The target is a Bacteroidota protein containing a DNA-binding domain of the AbrB/MazE/SpoVT family. The site is largely a surface of strands and adjoining loops, mixing charged and hydrophobic side chains, with a small helical stretch nearby. The binder is a nanobody, numbered sequentially along its chain rather than by an antibody scheme. All structures and outcomes here are computed, not measured.

Target sequence: MKIRISGNSVRLRLSQSEVLHFVSQGLVSDECHFGNEKLTYQIAQYNGNEIVASLTGQTISVQVPENLAAHWDTDTRVGFDGRMANGLFILIEKDFQCLKPRPNEDESDLFPNPQAECGDHD

Starting nanobody: QVQLVESGGGLVQPGGSLRLSCAASGFTFSNYYMAWFRQAPGKEREGVSWLSLSGAYATYVDSVKDRFTISRHNANNTVYLQMNMLKPEDTAIYYCAALFSYDGLDDEDYYDYWGQGTQVTVSS

Here is the predicted structure of the unmutated complex.
Amino acid sequence: MKIRISGNSVRLRLSQSEVLHFVSQGLVSDECHFGNEKLTYQIAQYNGNEIVASLTGQTISVQVPENLAAHWDTDTRVGFDGRMANGLFILIEKDFQCLKPRPNEDESDLFPNPQAECGDHD
Amino acid sequence: QVQLVESGGGLVQPGGSLRLSCAASGFTFSNYYMAWFRQAPGKEREGVSWLSLSGAYATYVDSVKDRFTISRHNANNTVYLQMNMLKPEDTAIYYCAALFSYDGLDDEDYYDYWGQGTQVTVSS
């Protein structure tokens, strides 16, 4: 799972297997290790009405309403976004293959890019 | 066929207001980031404003901050740019653009679809 923090914003990108796990199990978590300490970042389904995020200790938690998360693994939605009252922007996306693949990046578990189906190559 | 069609441009006096509209068709509008770009005569095209998939979050180039407001109505496949307190330096062709959800939001080379542009002229 990829995380990007830029100013007052948090962005998560999930691979195909991570989206499937999030929808079916309700939680995807990942870690970044700083020696003896770690940053945890996670996305969870919850019984609420809004996309929210929190920082508790060294854990970034993003919560998505269950009804919004339902069927995301099989439908065409690319993601969700929301904004908290404090101005925090939250974006959650399917992680799509690049049109120009990066060297040494494994994209085999990423979503097919719909632009790769466009063009005059008949 | 994918189309982005801008409208609402024209001639306005300094301090005036215009509202640009961009009607989208031929793609799933709610799956695309929407942006406005502009190109002044003899200048490179520059980003003006960027809008999230739901419209919940917008960013602006510093020169238009607090004067311009981007919005979208996903049910009508339309993005808007409200331009207030217009200045002569806002004179440009304004383009609507759509980006599929990935990195490159601030890089025009990554934008998938472009409109033909609408002329905005700010002159006394």
């Amino acid at each position: 799972m990829k995380i990007r923090i830029s100013g007052n914003s948090v962005r998560l990108r999930l691979s195909q297997s991570e989206v499937l796990h999030f929808v079916s199990q309700g939680l995807v978590s990942d870690e970044c290790h700083f020696g003896n300490e770690k940053l945890t970042y996670q996305i969870a389904q919850y019984n609420g009405n809004e996309i929210v995020a929190s920082l508790t200790g060294q854990t970034i938690s993003v919560q998505v309403p269950e009804n919004l998360a339902a069927h995301w693994d099989t439908d065409t939605r690319v993601g969700f976004d929301g904004r908290m009252a404090n101005g925090l922007f939250i974006l959650i996306e399917k992680d799509f293959q690049c049109l120009k693949p990066r060297p040494n990046e494994d994209e085999s578990d990423l979503f097919p890019n719909p632009q790769a189906e466009c063009g005059d190559h008949d | 066929q994918v189309q982005l069609v801008e409208s609402g441009g024209g001639l306005v006096q300094p301090g005036g207001s215009l509202r640009l509209s961009c009607a989208a068709s031929g793609f799933t509008f709610s799956n695309y980031y929407m942006a406005w770009f502009r190109q002044a005569p003899g200048k490179e095209r520059e980003g003006v404003s960027w809008l999230s998939l739901s419209g919940a979050y917008a960013t602006y180039v510093d020169s238009v901050k607090d004067r311009f407001t981007i919005s979208r109505h996903n049910a009508n496949n339309t993005v808007y740019l409200q331009m207030n307190m217009l200045k002569p330096e806002d004179t440009a062709i304004y383009y609507c653009a759509a980006l599929f959800s990935y990195d490159g939001l601030d890089d025009e080379d990554y934008y998938d679809y472009w409109g033909q542009g609408t002329q905005v002229t700010v002159s006394s």

## Step 1: D112L

The binder's D112, in CDR3, lies against target Q115. What happens when it becomes leucine?

The design ranks about the same, and the start remains the running best. L112 still touches Q115. Binder Y110 gains contacts with target L99 and Q115, while binder Y32 and Y113 lose their hydrogen bonds to Q115, so gains and losses may cancel.

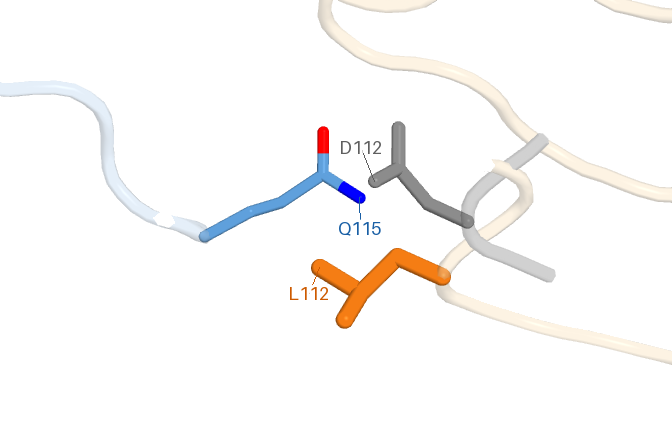
D112L beside target Q115, with the old side chain gray, the new one orange and target residues blue. These views use one predicted model apiece and draw its polar contacts as dashes; the text goes by what most predictions agree on, which may be fewer bonds.

## Step 2: S52R and Y113F

S52 in CDR2 hydrogen-bonds to target D81 and touches F89, while Y113 in CDR3 hydrogen-bonds to target Q115. How do arginine and phenylalanine fare in their places?

The pair ranks far lower, with no reliable bound arrangement. Arginine may be too long for the serine's niche, and phenylalanine lacks the bonding hydroxyl, but either swap could be responsible.

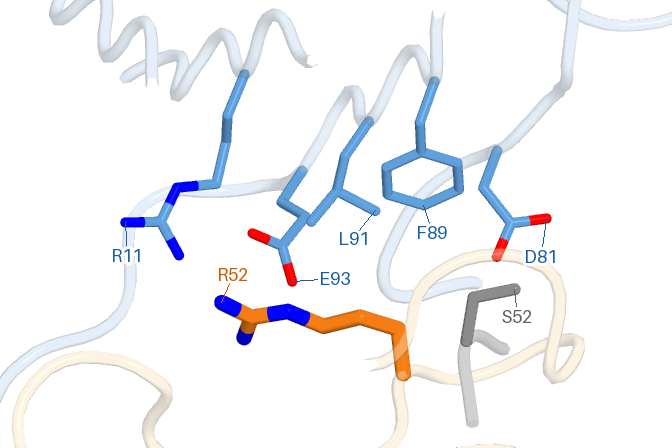
S52R near target R11, D81, F89, L91 and E93.

## Step 3: A56D and S101D

A56 in CDR2 rests on target G82, and S101 in CDR3 has no lasting contact. What does aspartate at both positions do?

It is predicted to strengthen binding, and this becomes the running best. D56 only grazes target D81 and R83, and D101 has no stable partner. Added negative charge may suit the site's arginines, but the contacts neither explain the gain nor single out a swap.

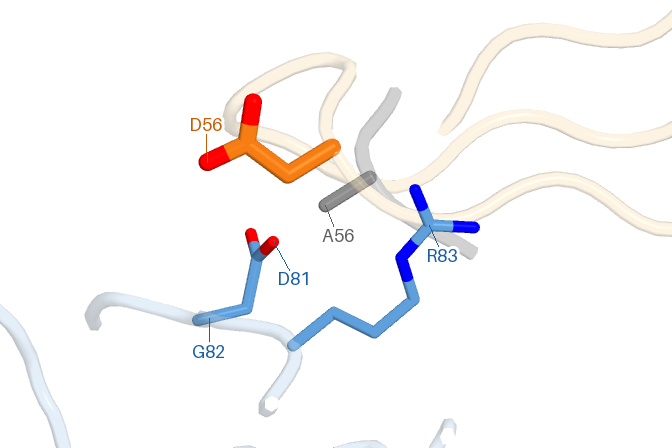
A56D near target D81, G82 and R83.

## Step 4: L53Y and D112M

L53 in CDR2 bonds through its backbone to target D81, and D112 touches target Q115. What follows from tyrosine at 53 and methionine at 112?

Predicted binding weakens greatly. Y53 keeps the backbone bond, contacts target G79 and L91, and hydrogen-bonds to E93, while M112 still meets Q115. However, binder Y32 loses its bond to Q115 and binder W50 leaves target F89. The pair may shift how the nanobody sits.

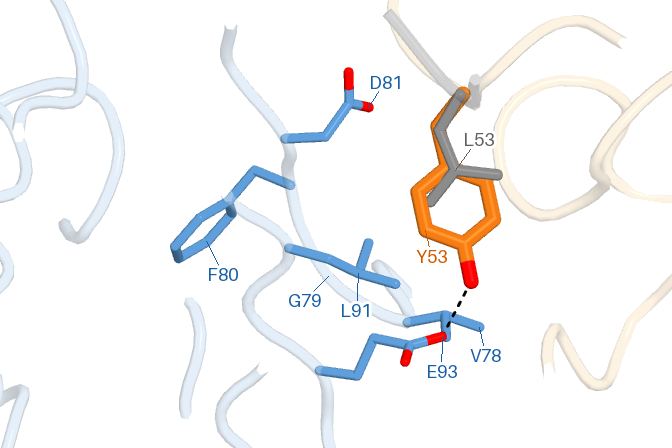
L53Y among target V78, G79, F80, D81, L91 and E93.

## Step 5: F100L and E108Q

In CDR3, F100 nestles against target V78, F96, P114 and Q115, while E108 has no regular partner. What if they become leucine and glutamine?

This version ranks much lower. L100 reaches only P114, Q108 stays unengaged, and binder D56 comes close to the like-charged target D81. Leucine probably fills the hydrophobic patch less well than a ring, though E108Q may contribute.

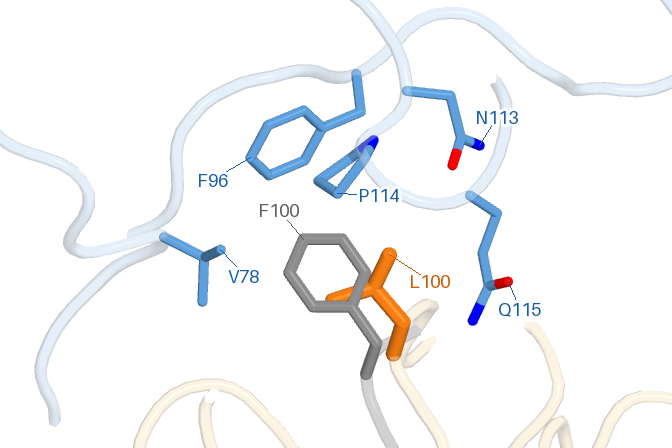
F100L near target V78, F96, N113, P114 and Q115.

## Step 6: L53P

The backbone of binder L53 hydrogen-bonds to target D81. What is the effect of proline here?

The rank drops sharply, and the complex cannot be modelled with confidence. Proline has no backbone NH to donate and restricts the loop's shape, either of which could disturb the hold on D81.

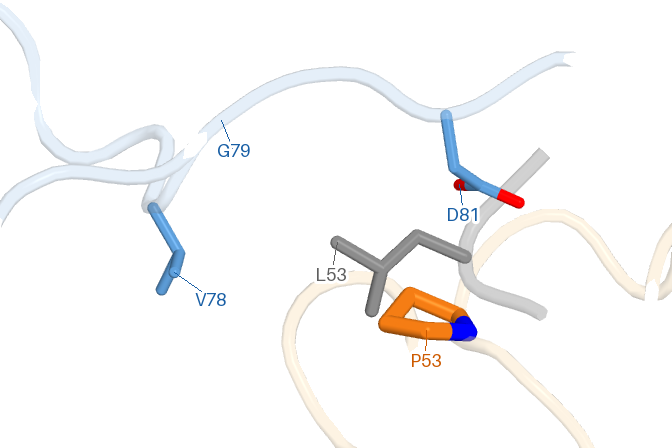
L53P near target V78, G79 and D81.

## Step 7: S54T and Y57R

In CDR2, S54 bonds to target D81 through both backbone and side chain, and Y57 lies on target R83 and F89. How does the design respond to threonine at 54 and arginine at 57?

It ranks far lower and has no dependable pose. Threonine's methyl could crowd the D81 bonds, or arginine could repel R83; this step cannot separate the two.

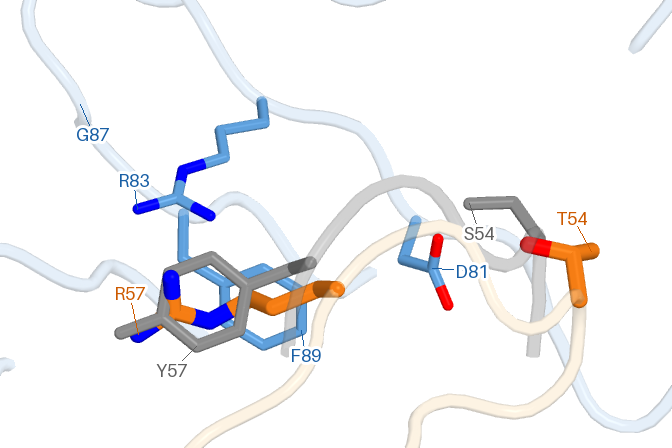
Y57R and S54T near target D81, R83, G87 and F89.

## Step 8: N31Q

N31 in CDR1 hydrogen-bonds to the backbone of target T76 and V78 and leans on V78. What does glutamine, with the same amide on a longer arm, do?

The swap is predicted to weaken binding substantially, leaving the placement uncertain. Backbone partners have little freedom to move, so the longer arm probably overshoots them.

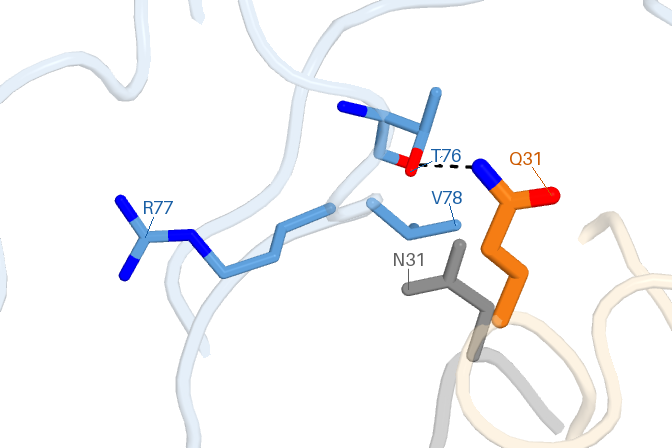
N31Q beside target T76, R77 and V78.

## Step 9: L53Y

Binder L53 makes its backbone bond to target D81. How does tyrosine fare as the sole swap?

Far below the running best is where it ranks. Y53 contacts target V78 and L91 and hydrogen-bonds to E93, but the D81 bond disappears. Binder Y33 loses its bond to E93, and W50 again leaves target F89. The ring seems to win contacts by displacing its neighbours, which could also account for step 4.

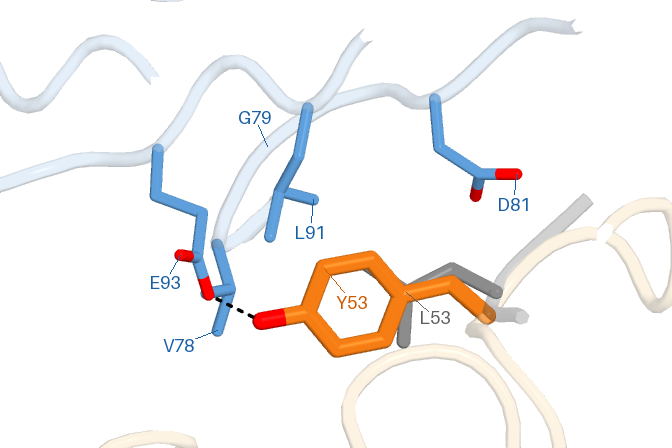
L53Y among target V78, G79, D81, L91 and E93.

## Step 10: Y57S and Y113N

Y57 covers target R83 and F89, while Y113 now only brushes target Q115. What comes of serine at 57 and asparagine at 113?

Together they are predicted to weaken binding markedly. S57 keeps F89 but loses R83, and N113 has no lasting contact. At Q115, binder D112 trades packing for a hydrogen bond and binder Y32 loses its bond. Reduced coverage of R83 is one plausible cause, but the changes around Q115 could matter too.

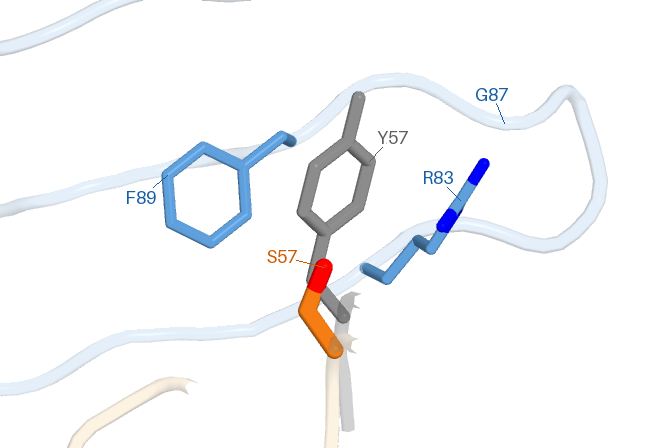
Y57S near target R83, G87 and F89.

## Step 11: N31Y and Y57L

N31 bonds to the target backbone at T76 and V78, and Y57 rests on target R83 and F89. Where do tyrosine at 31 and leucine at 57 leave the design?

It ranks much lower, without a trustworthy pose. Tyrosine is unlikely to reproduce the short amide's bonds, and leucine lacks a flat face to lay on R83. Either change might be enough.

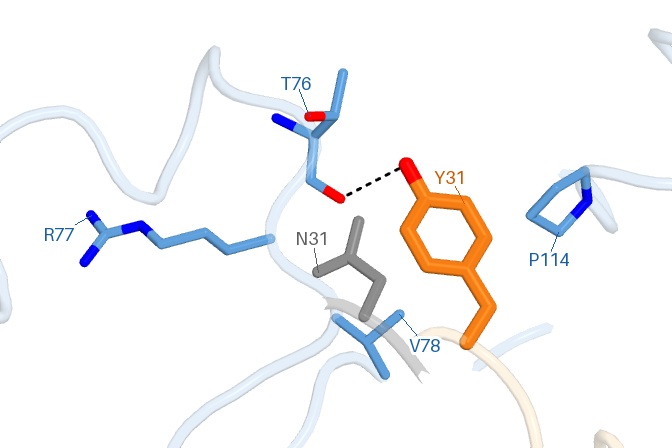
N31Y near target T76, R77, V78 and P114.

## Step 12: Y102V

Y102 in CDR3 presses against target R11, F89 and L91. What happens with valine?

Predicted binding is far weaker, and no clear pose emerges. Valine probably gives up the ring's packing while offering no polar group to the nearby target R11 and E93.

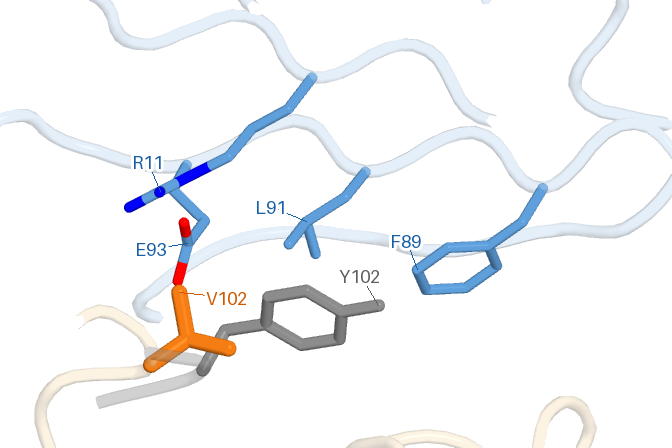
Y102V near target R11, F89, L91 and E93.

## Step 13: Y102D and D112T

Y102 contacts target R11, F89 and L91, and D112 touches target Q115. What about aspartate at 102 with threonine at 112?

The rank falls steeply, and the binding geometry is unresolved. Aspartate might pair with R11, but it could also repel target E93 and the binder's own D101 and D103. A role for D112T cannot be excluded.

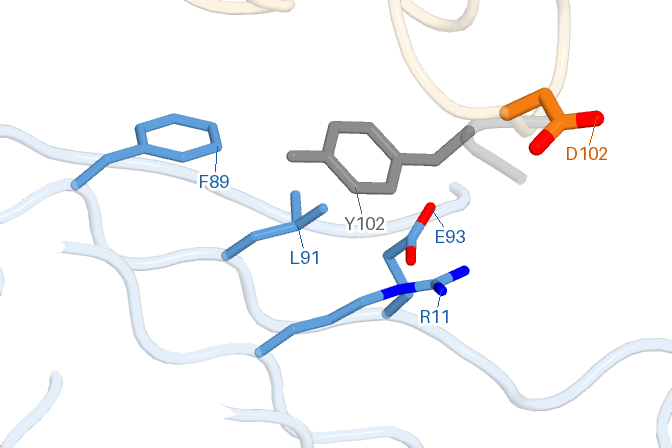
Y102D laid onto the earlier design's pose, near target R11, F89, L91 and E93.

## Step 14: Y33F

Y33 in CDR1 sits on target L91 and hydrogen-bonds to E93. What does removing its hydroxyl do?

The design ranks higher and becomes the running best. F33 keeps the L91 contact and gives up the bond. The contacts alone do not explain the gain; perhaps the bond did not repay the cost of stripping water from those polar groups.

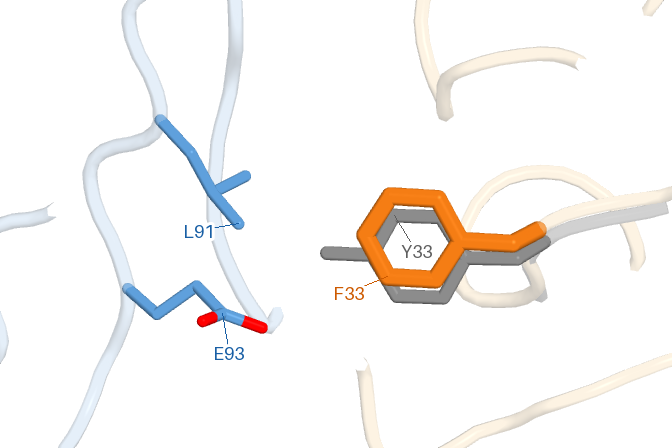
Y33F beside target L91 and E93.

## Step 15: Y102S

Binder Y102 still lies against target R11, F89 and L91. How does serine fare?

Serine is predicted to strengthen binding and is carried into the running best. S102 hydrogen-bonds to target R11, R13 and E93, and binder D101 gains a salt bridge with R13. A small, neutral hydroxyl can both donate and accept hydrogen bonds, so it likely suits this mixed-charge cluster better than greasy valine, charged aspartate or bulky tyrosine.

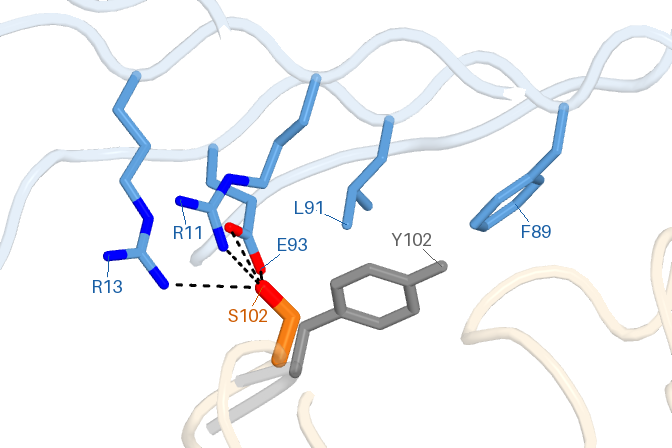
Y102S among target R11, R13, F89, L91 and E93.

## Step 16: Y32S and Y57L

Y32 in CDR1 hydrogen-bonds to target Q115, and Y57 covers target R83 and F89. What results from serine at 32 and leucine at 57?

The pair ranks far lower, with no convincing pose. Serine is probably too short to reach Q115, and leucine may cover R83 poorly, but neither swap is tested alone.

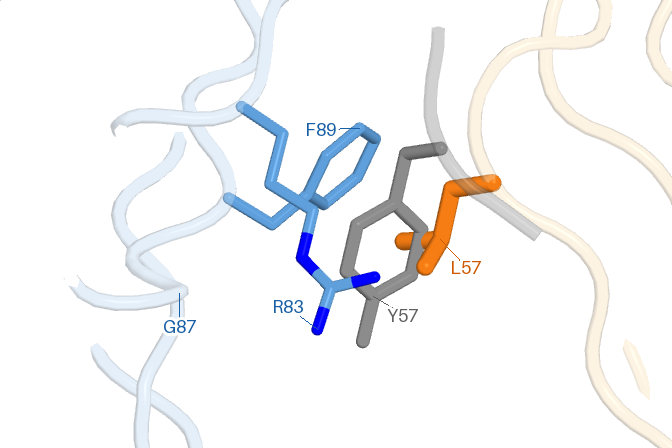
Y57L near target R83, G87 and F89.

## What the target wants

The best design is that of step 15, carrying Y33F, A56D, S101D and Y102S. It ranks far higher than the start, and its predicted interface is confident.

Final nanobody: QVQLVESGGGLVQPGGSLRLSCAASGFTFSNYFMAWFRQAPGKEREGVSWLSLSGDYATYVDSVKDRFTISRHNANNTVYLQMNMLKPEDTAIYYCAALFDSDGLDDEDYYDYWGQGTQVTVSS

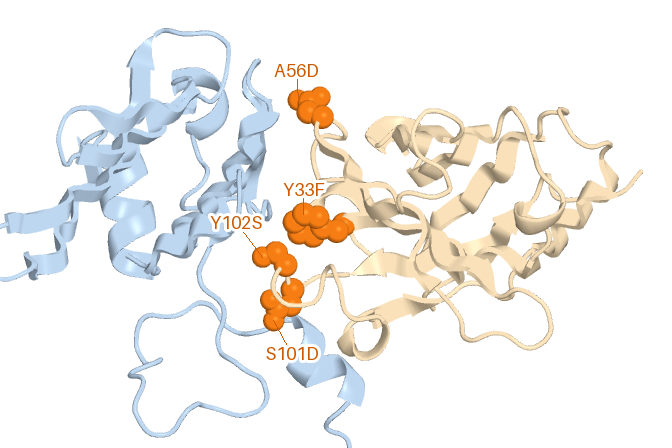
The final complex, with the target pale blue, the binder pale orange and side chains that differ from the start as orange spheres.

The predictions favor a CDR3 that meets the target's arginines with acids around a small, neutral hydroxyl: D101 pairs with R13, D103 with R4, R11 and R13, and S102 links R11 and R13 to E93. In CDR2, the compact S52 and S54 and the backbone of L53 hold target D81. In CDR1, the short amide of N31 fits the target backbone at T76 and V78.

Aromatic rings supply much of the modelled packing: F33 on target L91, W50 on F89, Y57 on R83 and F89, and F100 on V78, F96 and P114. Binder Y32 and Y113 hydrogen-bond to target Q115, and nearby position 112 tolerates leucine.

The predictions argue most clearly against glutamine at 31, tyrosine or proline at 53, and valine at 102. They also discourage enlarging 52 or 54, placing an acid at 102, and removing the ring at 32, 57 or 100, although that evidence comes only from paired swaps.